# Ranking mutations in a minibinder against UPF0125 protein IFO71_02045

The target is UPF0125 protein IFO71_02045, from Gammaproteobacteria.

Target sequence: MSKSIEVDVVYAEAARQWRWRLSLPAGSTVADAIAACPIAQLRPQWSVEQAGVGLFGRSVAPDCELTAGDRVELYRPLLCDPKEVRRQRALRER

Starting binder sequence: SEERYDVILIYIARDGGKRVLAIVNFEGTREEVRRDLERFAENQKEIDREVYERVKRMLERVQ

All structures and effects on binding described here are computed predictions, not measurements.

## Trial 1: Lys18Ile

The starting binder, our initial reference, is altered by Lys18Ile, and its predicted grip on the target is greatly loosened. Lys18, on the binder's second strand, hydrogen-bonds to the backbone of target Glu49 and rests against target Gln50. The variant cannot be placed on the target with confidence. Isoleucine has neither lysine's reach nor its hydrogen-bond donor, which may explain the loss.

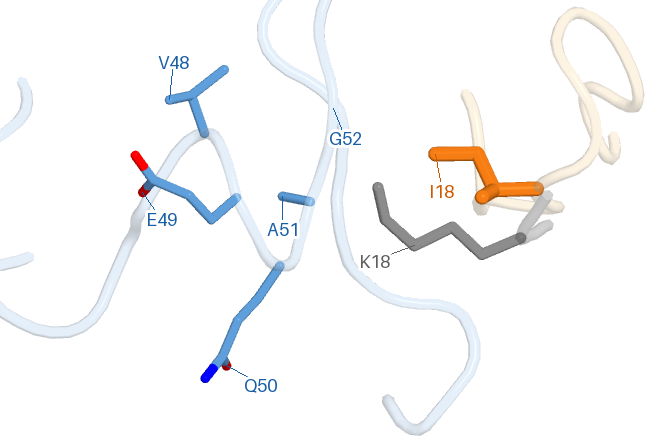
Lys18Ile is shown with the old side chain in gray, the new one in orange, and target residues including Glu49 and Gln50 in blue. These views use one predicted model apiece and draw its polar contacts as dashes; the discussion ignores those that don't recur across predictions.

## Trial 2: Arg39Phe

With Arg39Phe in place, the target is predicted to be engaged far worse than by the reference. From the binder's first helix, Arg39 lies against target Phe56 and forms a salt bridge with target Asp70. No reliable pose emerges for the variant. A phenyl ring could in principle pair with another aromatic group, but it offers an aspartate no charge, so the missing salt bridge is a likely cause.

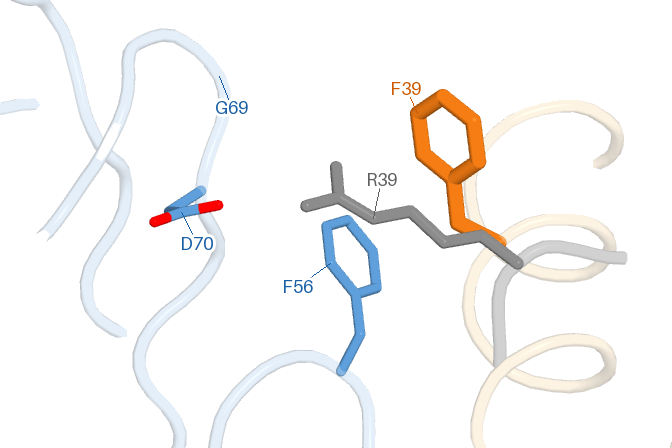
Arg39Phe is shown with target Phe56, Gly69 and Asp70.

## Trial 3: Glu27Arg

The Glu27Arg variant brings no real gain or loss in predicted binding, so the reference stays. Glu27, on the binder's second strand, only grazes target Arg19. Its replacement hydrogen-bonds to that residue through its own backbone, and binder Ile12 picks up a contact with target Arg92. Since reversing the charge matters so little, this side chain probably contributes little here.

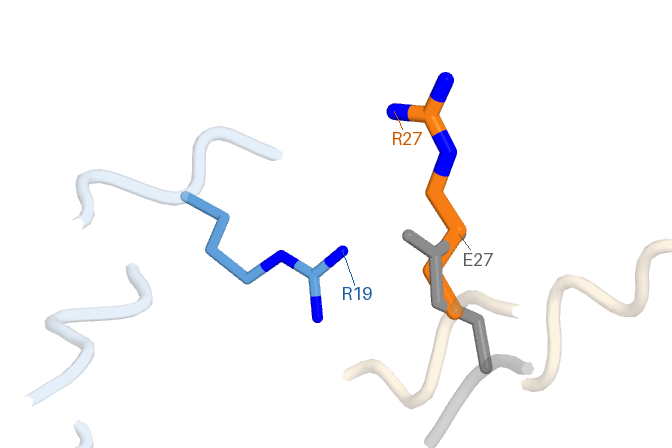
Glu27Arg is shown beside target Arg19.

## Trial 4: Ile12Tyr

Altering the binder by Ile12Tyr loosens its computed grip. Ile12, on the binder's first strand, makes a hydrophobic contact with target Leu78. The variant's placement is uncertain, leaving its contacts unknown. A larger, flatter side chain with a polar tip may suit the target leucine less well than a compact aliphatic one.

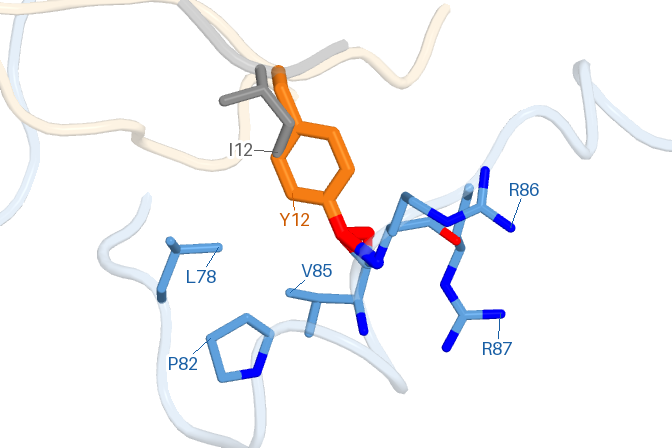
Ile12Tyr is shown with target residues including Leu78, Pro82 and Val85.

## Trial 5: Leu21Ile

With Leu21Ile in place, modelled engagement is far worse than the reference's. Leu21, on the binder's second strand, shares a backbone-to-backbone hydrogen bond with target Arg76 and also leans on that residue. The variant has no dependable bound arrangement. Isoleucine is the same size as leucine but branches closer to the main chain, which suggests that this site is sensitive to shape.

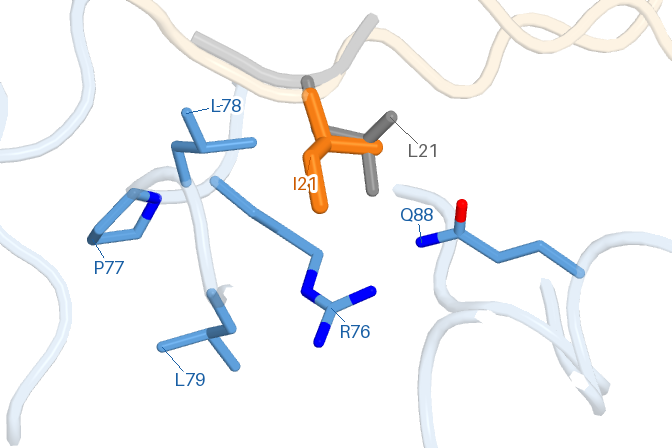
Leu21Ile is shown with target residues including Arg76, Pro77 and Leu78.

## Trial 6: Ile23Val

The Ile23Val variant is dropped, as it is predicted to bind worse. Ile23, further along the binder's second strand, sits against target Ala12 and Glu13. Valine keeps the branching but is one carbon shorter, so it may fill this space less completely. There is no trustworthy pose in which to check that idea.

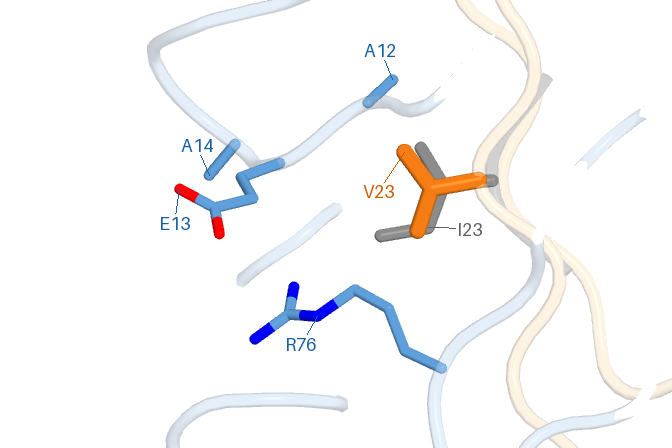
Ile23Val is shown with target Ala12, Glu13, Ala14 and Arg76.

## Trial 7: Tyr11His

The binder is altered by Tyr11His, and its predicted hold weakens. Tyr11, on the binder's first strand, only brushes target Gly57 and Tyr75, yet the histidine variant cannot be positioned reliably. Such faint contacts do not explain the result.

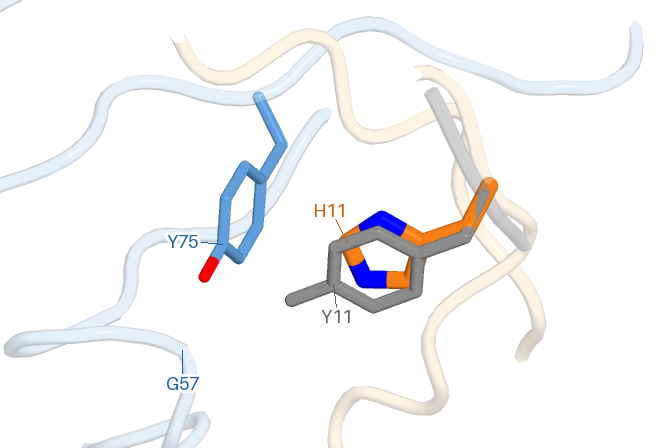
Tyr11His is shown with target Gly57 and Tyr75.

## Trial 8: Leu21Trp

Carrying Leu21Trp, the binder is expected to engage the target far worse than the reference does. The well-defined fit of binder Leu21 against target Arg76 gives way to an uncertain complex. Tryptophan offers more hydrophobic surface, but its broad, rigid rings may be the wrong shape for a spot where the two backbones come close enough to hydrogen-bond.

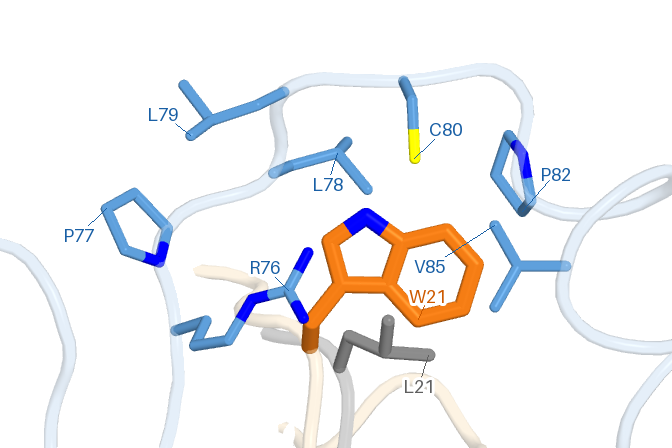
Leu21Trp is shown with target residues including Arg76, Leu78 and Pro82.

## Trial 9: Gln44Phe

The Gln44Phe variant is set aside, with far worse predicted binding. Gln44, on the binder's first helix, hydrogen-bonds to the backbone of target Gly57. No convincing pose is found with phenylalanine. Glycine leaves its backbone accessible to polar partners, and a bulky ring that cannot replace the amide's hydrogen bond is plausibly a poor match.

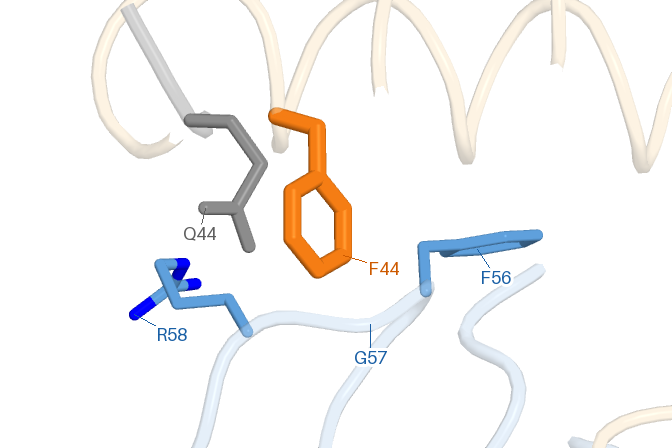
Gln44Phe is shown with target Phe56, Gly57 and Arg58.

## Trial 10: Arg39Val

Changing the binder by Arg39Val sharply loosens its modelled grip. Valine is uncharged and probably too short to reproduce the arginine's contacts with target Phe56 and Asp70, though the variant's pose is unresolved. Large and small hydrophobic replacements both fare badly, suggesting that the site favors a long side chain with a positive tip.

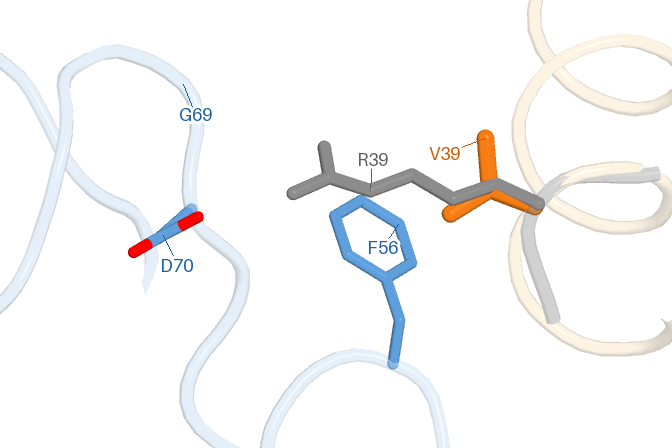
Arg39Val is shown with target Phe56, Gly69 and Asp70.

## Trial 11: Leu21Val

With Leu21Val in place, predicted engagement falls far below the reference's. Valine shortens the side chain that meets target Arg76, and again no reliable complex results. Smaller, equal-sized and larger hydrophobic residues all lose heavily at binder position 21. The simplest inference is that leucine's particular shape matters, beyond its hydrophobicity.

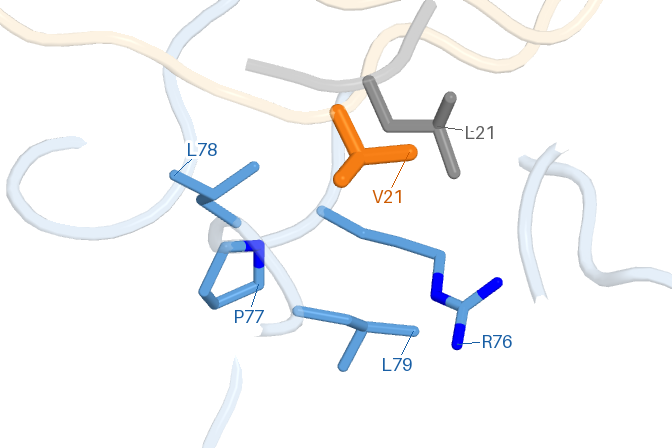
Leu21Val is shown with target Arg76, Pro77, Leu78 and Leu79.

## Trial 12: Ile23Leu

The Ile23Leu variant is discarded, since its computed binding is far worse. Leucine keeps the volume that isoleucine presents to target Ala12 and Glu13 but moves the branch point, and its contacts cannot be established. Valine costs less at this position, so branching next to the backbone, which generally suits strands, may matter more here than size.

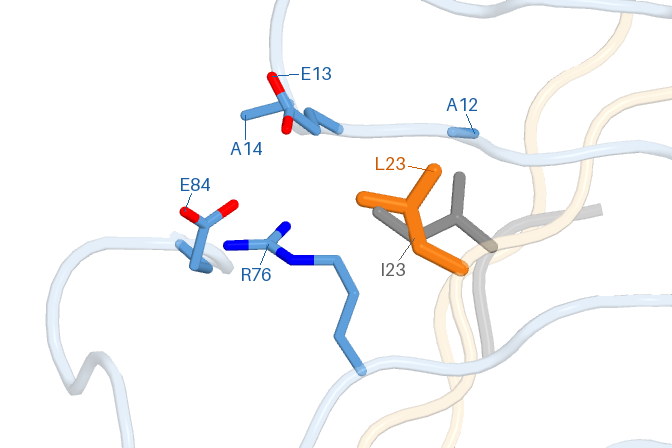
Ile23Leu is shown with target residues including Ala12, Glu13 and Ala14.

## Trial 13: Phe26Gln

The binder is altered by Phe26Gln, and its predicted grip becomes much weaker. Phe26, on the binder's second strand, lies against target Arg71. Aromatic rings offer a broad face to arginine's chain and flat charged group. A flexible, polar glutamine probably gives less support, although the variant's pose is too uncertain to show this.

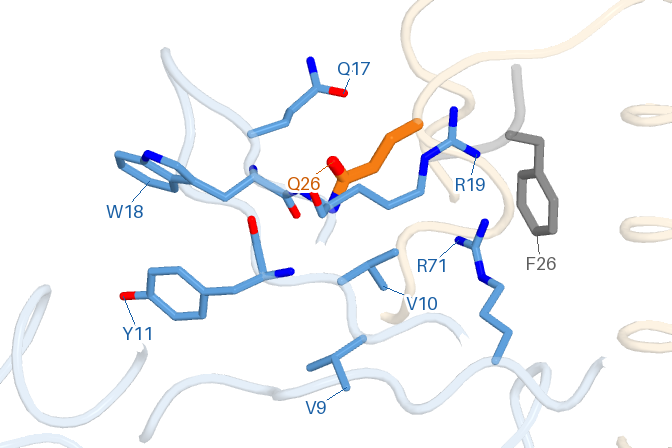
Phe26Gln is shown with the variant laid onto the reference's pose, among target residues including Val10, Trp18 and Arg71.

## Trial 14: Phe40Tyr

With Phe40Tyr in place, the target is predicted to be engaged better than by the reference. Phe40, on the binder's first helix, rests on target Phe56 and Gly57. Tyrosine preserves those contacts and also reaches target Glu73, touching it and forming a hydrogen bond. Elsewhere, binder Asn43 loses its contact with target Arg58.

The gain probably comes from giving a nearby carboxylate a hydroxyl partner while leaving the ring's fit intact. This variant becomes the reference.

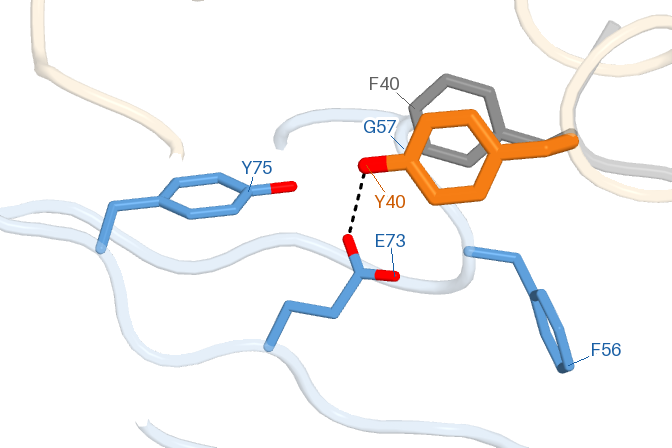
Phe40Tyr is shown with target Phe56, Gly57, Glu73 and Tyr75.

## Trial 15: Tyr11Phe

The Tyr11Phe variant, built on Phe40Tyr, is dropped for far worse predicted binding. Only a hydroxyl is removed, yet the complex can no longer be modelled with confidence. The marginal contacts of binder Tyr11 with target Gly57 and Tyr75 again leave the loss unexplained. With histidine also disfavored, the whole phenol group may play some supporting role.

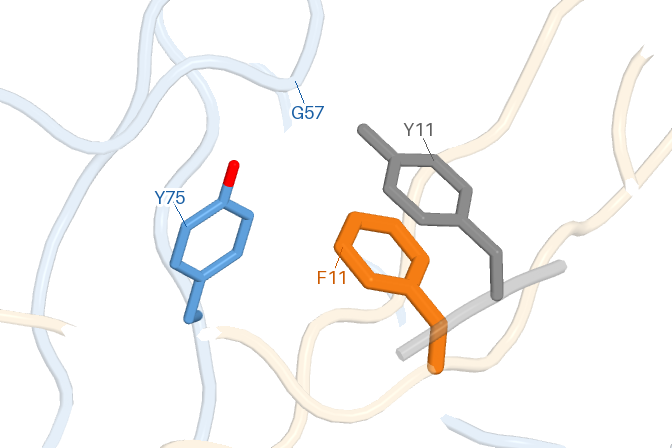
Tyr11Phe is shown with target Gly57 and Tyr75.

## Trial 16: Val20Phe

Altering the binder by Val20Phe tightens its computed grip. Val20, on the binder's second strand, touches target Ala51 and Tyr75. Phenylalanine retains these and extends to target Gln50 and Gly52. Nearby, binder Ala13 now meets target Tyr75 and binder Arg19 meets target Leu78, while binder Lys18 no longer rests on target Gln50.

The ring appears to cover surface that valine is too small to reach, and the neighboring adjustments may help. The reference now carries Val20Phe/Phe40Tyr.

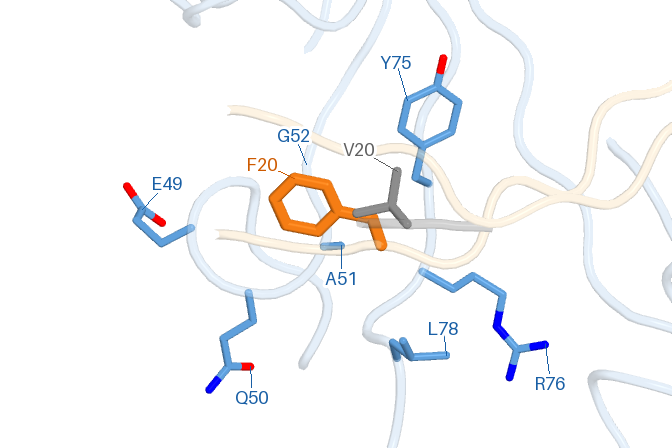
Val20Phe is shown with target residues including Gln50, Ala51, Gly52 and Tyr75.

## Trial 17: Asn25Phe

With Asn25Phe added, modelled engagement is better than the reference's. Asn25, on the binder's second strand, contacts target Gln17 and hydrogen-bonds through its backbone to target Arg71. Phenylalanine keeps these interactions and spreads onto target Val10, Ala12, Trp18 and Arg19. Binder Glu27 also gains a hydrogen bond to target Gln17.

A small amide probably leaves this partly hydrophobic patch underused, whereas a ring can cover it without sacrificing the main-chain bond. The reference becomes Val20Phe/Asn25Phe/Phe40Tyr.

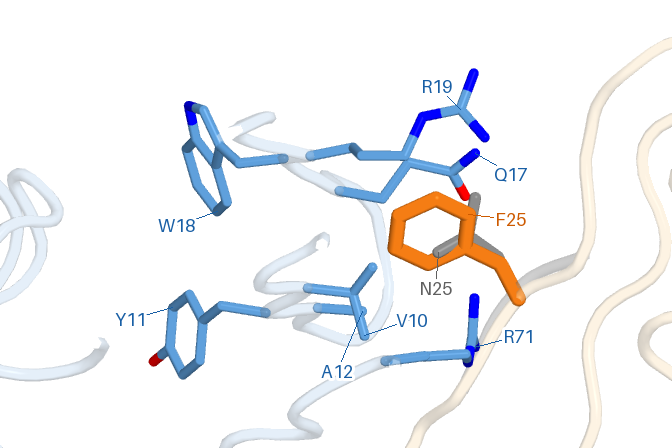
Asn25Phe is shown with target residues including Val10, Ala12, Gln17, Trp18, Arg19 and Arg71.

## Trial 18: Phe25Tyr

The Phe25Tyr variant is not kept, as it is predicted to bind worse. Tyrosine still touches target Ala12 and Gln17, adds target Arg16, and hydrogen-bonds to the target backbone at Glu13, Ala14 and Arg16. However, it gives up target Val10, Trp18 and Arg19, along with the backbone bond to target Arg71. Binder Phe26 also loses contact with target Arg71, and hydrogen bonds disappear from binder Asp6 to target Gln17 and from binder Arg39 to the backbone of target Gly69.

Accommodating the hydroxyl seems to shift the binder at the expense of its wider fit. The same substitution helps at binder position 40, perhaps because a polar partner there is already within reach.

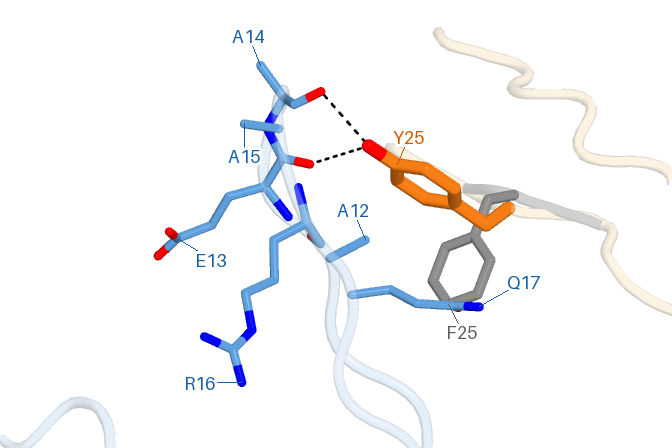
Phe25Tyr is shown with the old binder laid onto the new pose, beside target residues Ala12 through Gln17.

## The final design: Val20Phe/Asn25Phe/Phe40Tyr

The best design in the series is Val20Phe/Asn25Phe/Phe40Tyr. Its predicted binding is far better than the starting binder's, and its interface is modelled with confidence.

Final binder sequence: SEERYDVILIYIARDGGKRFLAIVFFEGTREEVRRDLERYAENQKEIDREVYERVKRMLERVQ

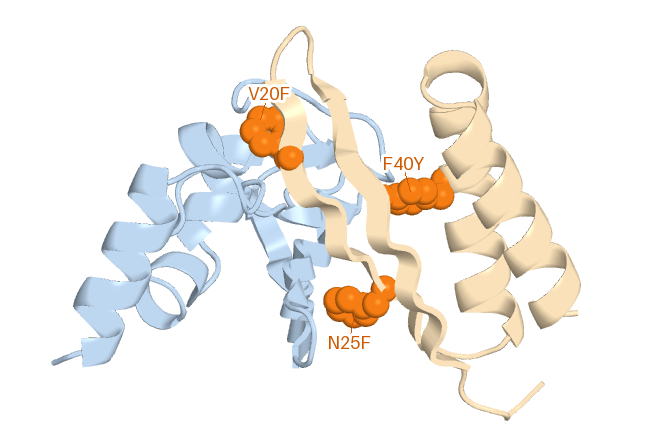
The whole final complex is shown with the target in pale blue, the binder in pale orange, and the Val20Phe/Asn25Phe/Phe40Tyr side chains as orange spheres.

## What this target wants from a binder

The predictions favor an interface carried mainly by the binder's second strand and first helix. On the strand, they favor phenylalanine at position 20, over target Gln50 to Gly52 and Tyr75, and at position 25, on the patch around target Val10, Ala12 and Trp18. Between these, exact aliphatic shape appears to count, with binder Leu21 against target Arg76 and binder Ile23 against target Ala12 and Glu13. Binder Phe26 supplies a ring for target Arg71.

On the helix, the predictions favor side chains with polar ends. Binder Arg39 pairs with target Asp70, binder Tyr40 bonds to target Glu73 while its ring rests on target Phe56, and binder Gln44 bonds to the backbone of target Gly57. They also favor keeping binder Ile12 against target Leu78, and binder Tyr11 despite its faint contacts. Lysine is preferred to isoleucine at binder position 18 in the starting design, although it is not among the final contacts.

The changes predicted to weaken binding are hydrophobic replacements for binder Arg39 or Gln44, reshaping of binder Tyr11, Ile12, Leu21 or Ile23, glutamine at position 26, and a hydroxyl on the ring at position 25. The favored mutations all keep a residue's existing contacts and extend them onto neighboring target surface.